Our target is a putative Se/S carrier protein-like domain-containing protein from Actinomycetota: MLGEAGGPTLGVIVFHTTSAAIKADKVLRQTSFATKLVPTPRHLSSDCGLAIRFNWIDKDGVAATLAAQSVEISAIHPLAPKR

Our starting binder is this nanobody, numbered sequentially rather than by an antibody scheme: EVQLQASGGGLVQAGGSLRLSCAASRSSSSFFWQGWYRQAPGKQRELVASIFFIGYKRYPDSVKGRFAISRDNAENTVYLQMNSLKPEDTAVYYCNTEDFDGRDFWGQGTQVTVSS

Here is the predicted structure of the unmutated complex.
Amino acid sequence: MLGEAGGPTLGVIVFHTTSAAIKADKVLRQTSFATKLVPTPRHLSSDCGLAIRFNWIDKDGVAATLAAQSVEISAIHPLAPKR
Amino acid sequence: EVQLQASGGGLVQAGGSLRLSCAASRSSSSFFWQGWYRQAPGKQRELVASIFFIGYKRYPDSVKGRFAISRDNAENTVYLQMNSLKPEDTAVYYCNTEDFDGRDFWGQGTQVTVSS
């Protein structure tokens, strides 16, 4: 059995356009997932300044929800845990 | 450091209107979003309006259609127009902003009281 310490607790979704990010925000606020619009992290270059931060445990649920509503995303990245 | 100064609260009869103002000590271009929260006695603080740097606005269903947020970048001031006020809108209203580094700044509250 693998014990995992220091794995990601947060993730971020980046988008190609601000309209996609806004649609994602509207869709996800209809769910119980804890999500937040944030500035796109600087190390993740993007044409869009909006990203969505979410709890990593919810990754599959968040991704499935956006796919079901035809929200186009650019990528999903884990965020490194804080020290 | 950002200082936020909220004003415009007061006593108003149900069905009436008020406009709240929140003046910031720094340019609006510094902020990822700006908004308003409210808190009634014994209740949790709740978001009532936000405006993002790109102009996207959000409202909870409880105020949608009655409240409108706007921004005057020349005066570094955000406004909350509150129409069709109800007694349940009675609360202390706080302006709040978040910069692009995720830092939160809060203004002093302004009391809004709606009499039936």
């Amino acid at each position: 059995m693998l014990g995992e310490a220091g794995g990601p607790t947060l993730g971020v979704i980046v988008f190609h356009t601000t309209s996609a990010a806004i649609k994602a925000d509207k869709v996800l606020r209809q769910t119980s997932f804890a999500t937040k619009l944030v500035p796109t992290p600087r190390h993740l270059s993007s044409d869009c300044g909006l990203a969505i931060r979410f709890n990593w445990i919810d990754k599959d649920g968040v991704a499935a929800t956006l796919a079901a509503q035809s929200v186009e995303i650019s990528a999903i990245h884990p965020l490194a845990p804080k020290r | 450091e950002v200082q936020l100064q909220a004003s415009g609260g007061g006593l108003v009869q149900a069905g009436g209107s008020l406009r709240l103002s929140c003046a910031a000590s720094r340019s609006s271009s510094s902020f990822f979003w700006q908004g308003w929260y409210r808190q009634a006695p014994g209740k949790q603080r709740e978001l009532v309006a936000s405006i993002f740097f790109i102009g996207y606005k959000r409202y909870p269903d409880s105020v949608k259609g009655r409240f409108a947020i706007s921004r005057d970048n020349a005066e570094n001031t955000v406004y909350l127009q509150m129409n069709s006020l109800k007694p349940e809108d009675t609360a202390v209203y706080y302006c709040n902003t978040e910069d692009f580094d995720g830092r939160d700044f809060w203004g002093q509250g302004t009391q809004v009281t709606v009499s039936s």

The site on the target has a helical side, with Thr18, Ile22, Asp25, Lys26 and Arg29. Strands contribute Lys36, Leu37, Val38, Pro39, Leu50 and Arg53, and loops add Arg42 and Gly49. At the start, the binder's CDR2 reaches the helical side, Phe32 in CDR1 covers the hydrophobic strand residues, and CDR3 meets Lys36 and Pro39. All the structures and effects here come from computational prediction and may not reflect real binding.

## Mutant 1

Introduce tyrosine in place of the binder's Phe52, threonine in place of Lys57 and glutamate in place of Gly102, and what you get is a large predicted improvement in binding. Position 52 still rests on the target's Leu37, and 57 makes no lasting contact either way. But where glycine offered nothing, Glu102 forms salt bridges with the target's Lys36 and Arg53 and lies against Val38 and Pro39. That is the likeliest source of the gain, though it isn't tested alone. This mutant becomes the current lead.

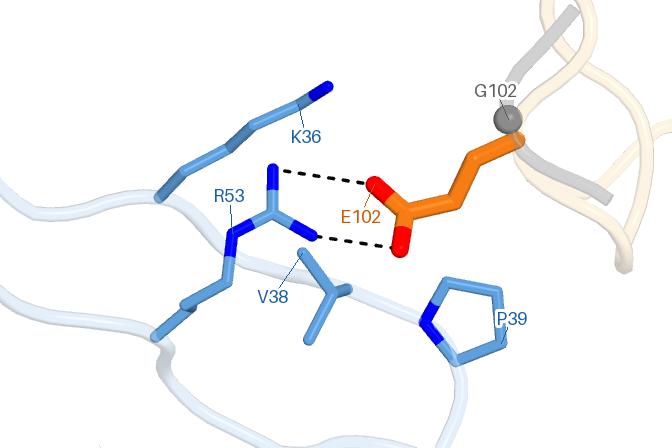
Glutamate in place of Gly102 beside target Lys36, Val38, Pro39 and Arg53, with the old side chain gray, the new one orange and the target blue. The close-ups each come from a single predicted structure, whose polar contacts are dashed; some don't hold up in repeat predictions, and the text doesn't count them.

## Mutant 2

Tyrosine in place of Phe53, glycine in place of Asp99 and isoleucine in place of Phe100 seem to diminish predicted affinity greatly. Position 53 keeps the target's Leu50 but loses Gly49, and 99 remains marginal. Ile100 only grazes the target's Pro39, where phenylalanine sat firmly. The binder's Asp101 and Glu102 also lose salt bridges to target Arg42 and Lys36, respectively, suggesting an unsettled CDR3.

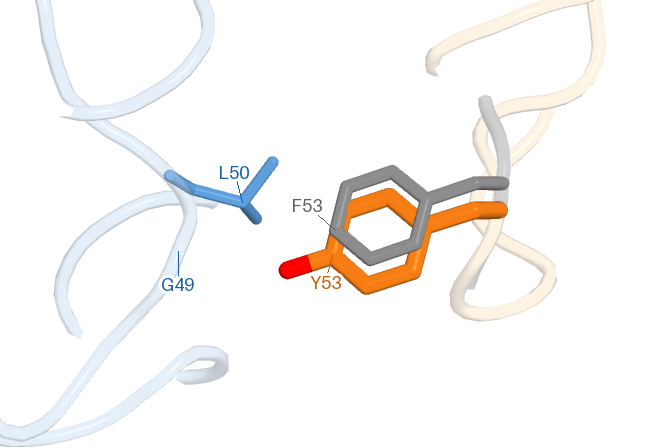
Tyrosine in place of Phe53, near target Gly49 and Leu50.

## Mutant 3

What glutamine in place of Phe32 and lysine in place of Arg58 do to predicted binding is weaken it sharply. No reliable complex emerges, so we have only the old contacts to go on. Phe32 covers the target's Leu37, Val38, Pro39 and Leu50, a greasy patch that probably suits a polar amide poorly. Lysine keeps the charge that pairs Arg58 with target Asp25, but changes its geometry.

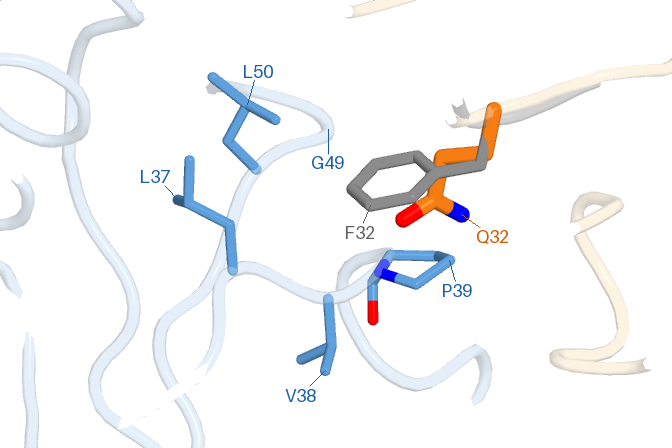
Glutamine in place of Phe32, overlaid on the earlier pose, near target Leu37, Val38, Pro39 and Leu50.

## Mutant 4

With glutamine in place of Arg58, asparagine in place of Glu98 and tyrosine in place of Asp99, modelled binding is far weaker than for the current lead. The placement is again uncertain. Neutral amides cannot reproduce the salt bridges from Arg58 to target Asp25 and from Glu98 to target Lys36, which may contribute.

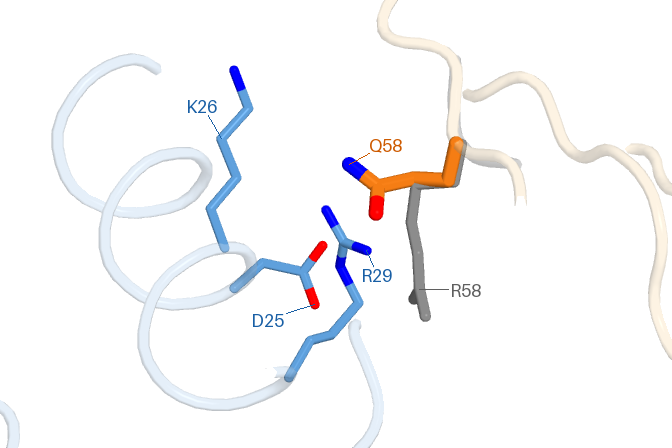
Glutamine in place of Arg58, overlaid on the earlier pose, near target Asp25, Lys26 and Arg29.

## Mutant 5

Introduce isoleucine in place of Ser28, tyrosine in place of Arg58 and leucine in place of Asp101, and you get a steep predicted decline, with no dependable binding position. Ser28 in CDR1 has no regular contact to lose. Asp101 pairs with the target's Arg42, which leucine cannot do. Arg58's bridge goes too, and we can't apportion the cost.

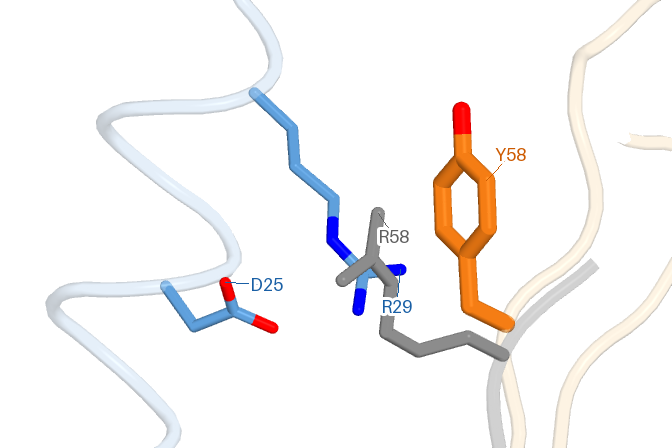
Tyrosine in place of Arg58, near target Asp25 and Arg29.

## Mutant 6

Valine in place of Ile54 and glutamine in place of Asp104 seem to enhance predicted affinity. The smaller valine keeps the target's Thr18 but gives up Ile22 and Leu50, while position 104 in CDR3 has no stable contact before or after. These contacts don't explain the gain, but this is now the current lead.

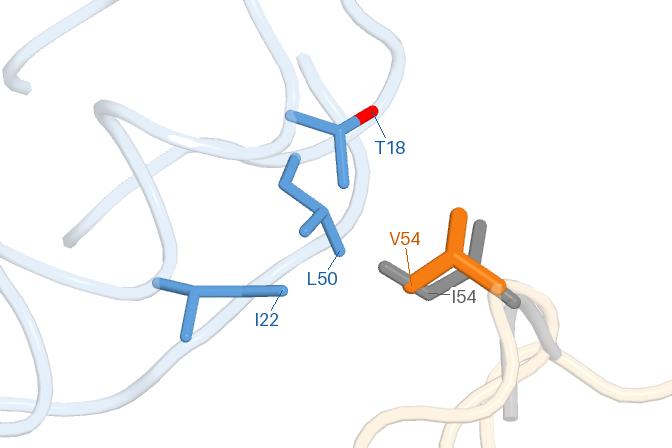
Valine in place of Ile54, near target Thr18, Ile22 and Leu50.

## Mutant 7

What tyrosine in place of Phe32, phenylalanine in place of Tyr56 and histidine in place of Arg58 do is weaken computed binding severely. The model cannot place the binder with confidence. Tyr56 lies against the target's Ile22, Asp25, Lys26 and Leu37 and hydrogen-bonds to Asp25. Phenylalanine lacks that hydroxyl, and histidine is a poor stand-in for arginine, so Asp25 may be left unpaired.

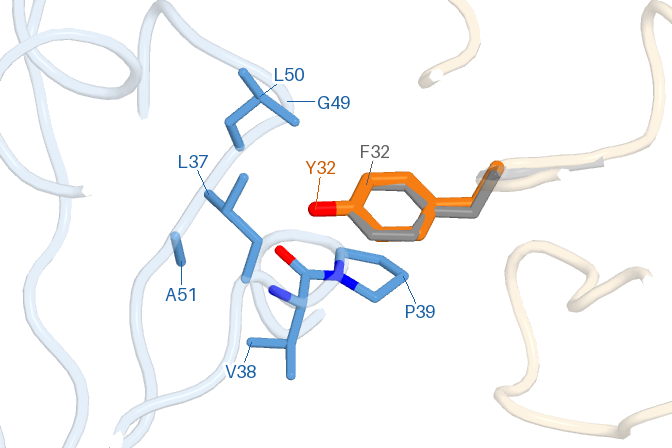
Tyrosine in place of Phe32, overlaid on the earlier pose, near target Leu37, Val38, Pro39 and Leu50.

## Mutant 8

With tyrosine in place of Phe32, phenylalanine in place of Tyr59 and arginine in place of Phe100, predicted binding is much weaker than for the current lead. Tyr32 gains a hydrogen bond to the backbone of target Val38 but loses Leu37. Position 59 still only brushes the target's Arg29. Arg100 hardly reaches target Pro39, and Glu102 slips off target Val38. The new bond apparently cannot offset the lost packing.

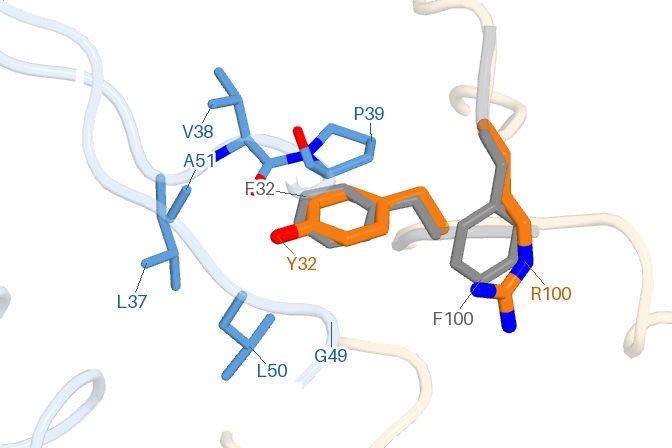
Tyrosine in place of Phe32 and arginine in place of Phe100, near target Leu37, Val38, Pro39 and Leu50.

## Mutant 9

Introduce isoleucine in place of Val54 and tyrosine in place of Arg58, and you get a decline in predicted binding. Position 54 trades the target's Thr18 for Ile22 and Leu50, and the binder's Phe53 loses target Gly49. Tyr58 still leans on target Arg29, without arginine's repulsion from it or bridge to Asp25, and Tyr52 gains a hydrogen bond to Arg29. With mutant 6, this hints that valine fits position 54 better.

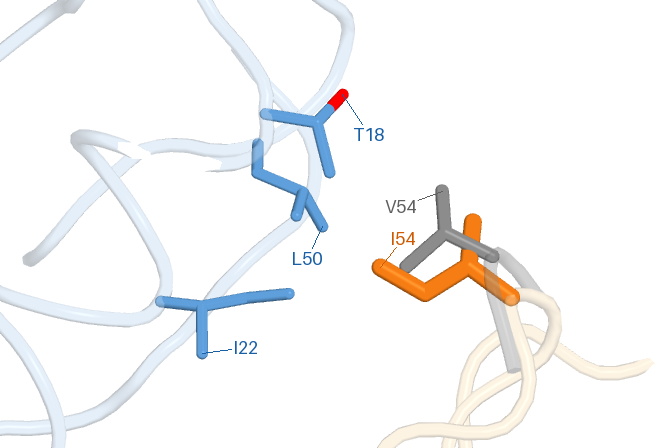
Isoleucine in place of Val54, near target Thr18, Ile22 and Leu50.

## Mutant 10

Tyrosine in place of Phe32, arginine in place of Tyr59 and serine in place of Phe100 seem to diminish modelled affinity drastically, and no trustworthy complex results. Both phenylalanines rest on the target's Pro39, so making those positions more polar plausibly undermines that packing. Arg59 could also repel the target's Arg29.

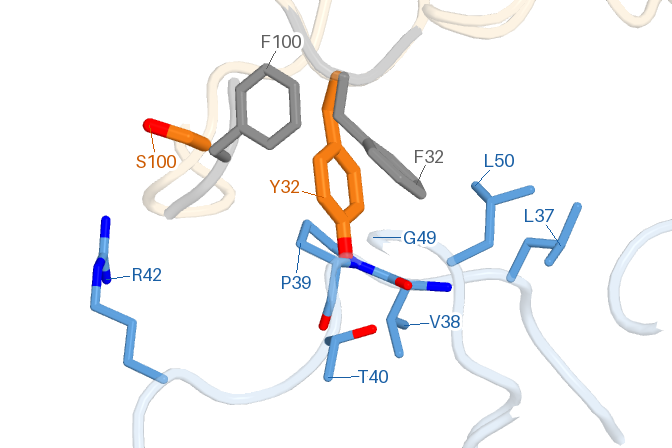
Tyrosine in place of Phe32 and serine in place of Phe100, overlaid on the earlier pose, near target Val38, Pro39 and Leu50.

## Mutant 11

What glutamate in place of Trp33, tyrosine in place of Phe53 and tyrosine in place of Arg58 do to predicted binding is strengthen it. Position 33 in CDR1 makes no persistent contact either way, and Tyr53 keeps the target's Leu50 while losing Gly49. Tyr58 sheds both the bridge to target Asp25 and the repulsion from target Arg29, and Tyr52 again hydrogen-bonds to Arg29.

Both tyrosine substitutions have appeared in weaker mutants, so their company evidently matters, and no single change gets the credit. This becomes the current lead.

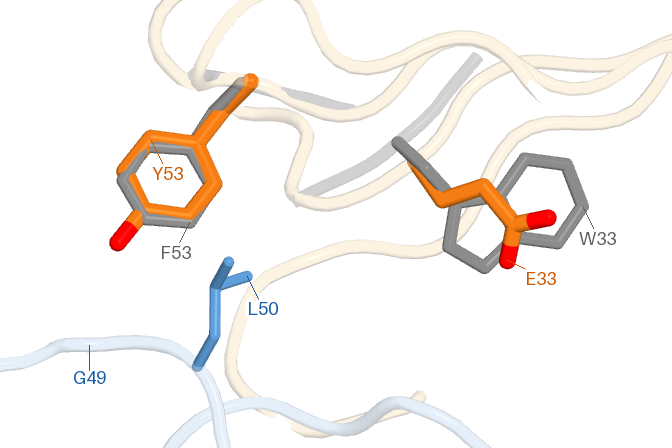
Tyrosine in place of Phe53 and glutamate in place of Trp33, with target Gly49 and Leu50.

## Mutant 12

With valine in place of Phe32, aspartate in place of Glu102 and glutamate in place of Gln104, computed binding falls far below that of the current lead, and the arrangement is uncertain. Valine may be too small for the hydrophobic patch, and aspartate too short to span the target's Lys36 and Arg53. Gln104 only skims that lysine.

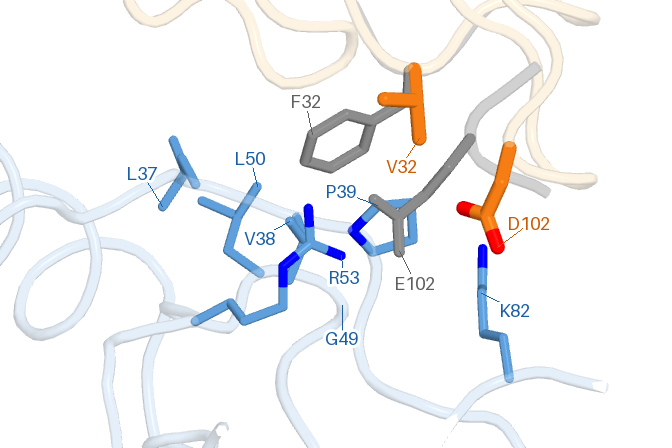
Aspartate in place of Glu102 and valine in place of Phe32, overlaid on the earlier pose, near target Val38, Pro39, Leu50 and Arg53.

## Mutant 13

Introduce methionine in place of Phe32, histidine in place of Tyr53 and tryptophan in place of Tyr56, and you get a large predicted decline, with no convincing placement. Methionine is hydrophobic but lacks a flat ring, and histidine offers the target's Leu50 a more polar partner. Tryptophan is bulkier than Tyr56 and has no hydroxyl for target Asp25. Any of these could matter.

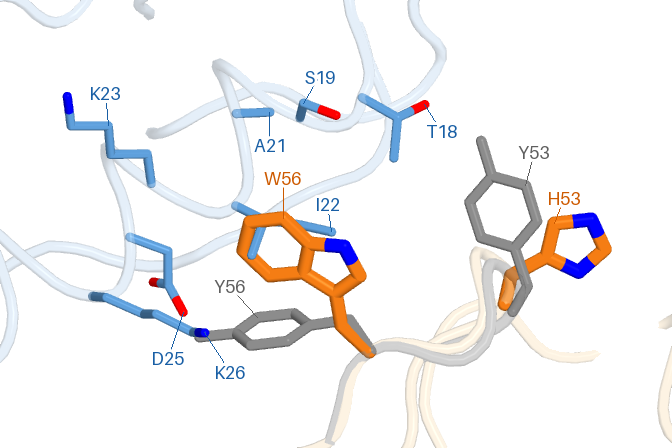
Tryptophan in place of Tyr56 and histidine in place of Tyr53, overlaid on the earlier pose, near target Thr18, Ile22, Asp25 and Lys26.

## Mutant 14

Asparagine in place of Tyr53 and glutamate in place of Tyr58 seem to diminish predicted affinity. Asn53 scarcely reaches the target's Leu50. Glu58 still lies against target Arg29, but brings negative charge close to Asp25, and Glu102 loses target Pro39. Thinner packing and repulsion are both plausible causes.

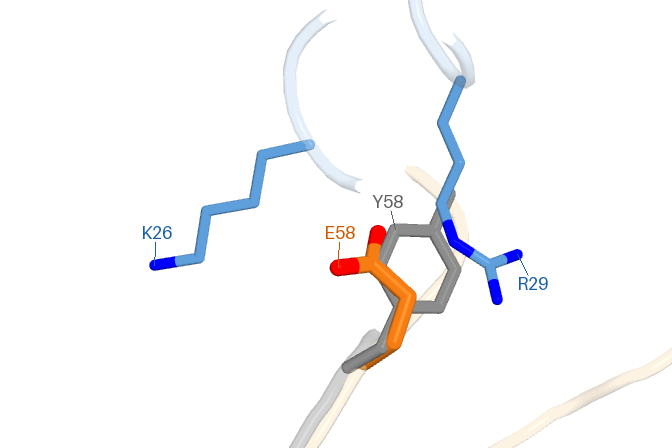
Glutamate in place of Tyr58, near target Lys26 and Arg29.

## Mutant 15

What valine in place of Phe32 and tryptophan in place of Glu102 do to modelled binding is weaken it greatly. The position of the binder is unresolved. Presumably valine covers less of the hydrophobic patch, while tryptophan has no charge for the target's Lys36 and Arg53.

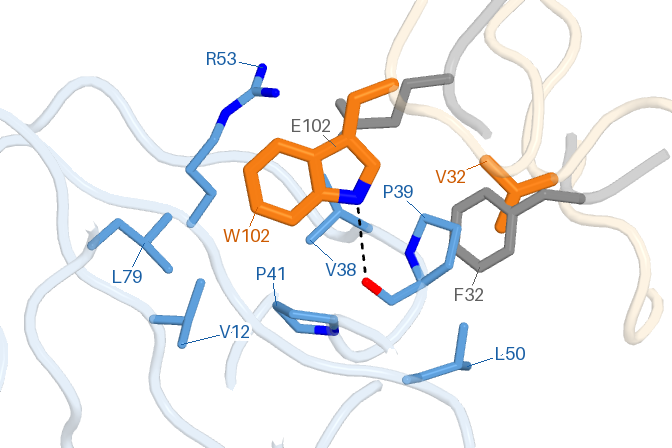
Tryptophan in place of Glu102 and valine in place of Phe32, near target Val38, Pro39, Leu50 and Arg53.

## Mutant 16

With phenylalanine in place of Tyr53, isoleucine in place of Tyr56 and lysine in place of Glu102, predicted binding is far weaker than for the current lead, and no firm complex emerges. Phe53 served in earlier leads, so suspicion falls on the others. Isoleucine's side chain cannot hydrogen-bond to the target's Asp25, and lysine would bring positive charge toward the target's Lys36 and Arg53.

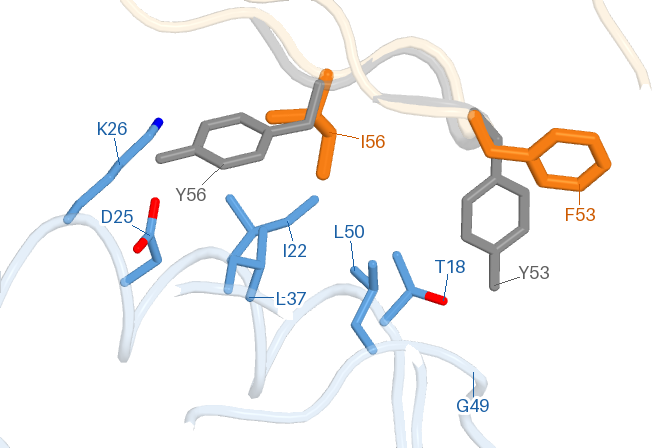
Isoleucine in place of Tyr56 and phenylalanine in place of Tyr53, overlaid on the earlier pose, near target Ile22, Asp25, Lys26 and Leu50.

## Mutant 17

Introduce threonine in place of Phe32, isoleucine in place of Tyr52 and histidine in place of Tyr53, and you get a sharp predicted decline, without a credible binding arrangement. These substitutions probably thin the cover over the target's Leu37 and Leu50, and isoleucine cannot supply Tyr52's hydrogen bond to target Arg29.

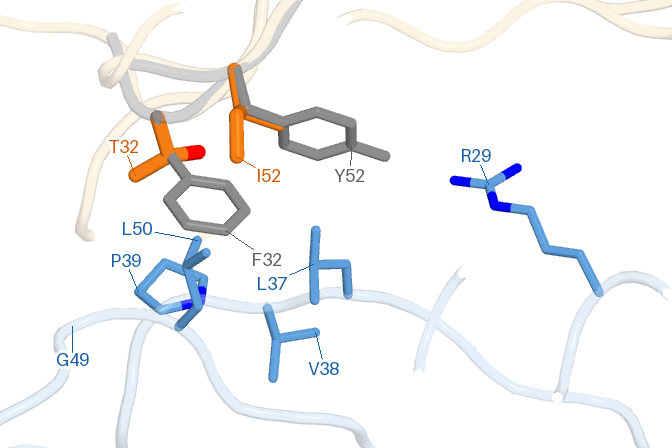
Threonine in place of Phe32 and isoleucine in place of Tyr52, overlaid on the earlier pose, near target Arg29, Leu37, Pro39 and Leu50.

## What this target wants

The best design overall is mutant 11, which also carries the substitutions of mutants 1 and 6. Its interface is confidently modelled, and it is predicted to bind far better than the start: EVQLQASGGGLVQAGGSLRLSCAASRSSSSFFEQGWYRQAPGKQRELVASIYYVGYTYYPDSVKGRFAISRDNAENTVYLQMNSLKPEDTAVYYCNTEDFDERQFWGQGTQVTVSS

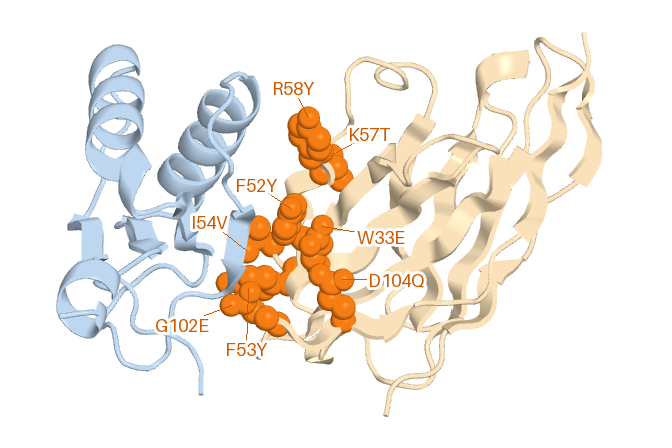
The final complex, with the target pale blue, the binder pale orange and the side chains that differ from the start as orange spheres.

The predictions favor aromatic rings over the target's hydrophobic center: Phe32 across Leu37, Val38, Pro39 and Leu50, Phe100 on Pro39, and tyrosine or phenylalanine at 53 on Leu50. They favor acids in CDR3 facing the target's basic residues: Glu98 at Lys36, Asp101 at Arg42, and Glu102 between Lys36 and Arg53. On the helical side, they favor Tyr56 bonding to the target's Asp25, Tyr52 bonding to Arg29, a compact Val54 at Thr18 and, in this combination, a neutral Tyr58 against Arg29.

The predictions disfavor replacing the binder's Phe32, Tyr56, Phe100 or Glu102, putting asparagine or histidine at 53, and bringing an acid at 58 near the target's Asp25. Every mutant changes several residues together, so each of these preferences remains an inference.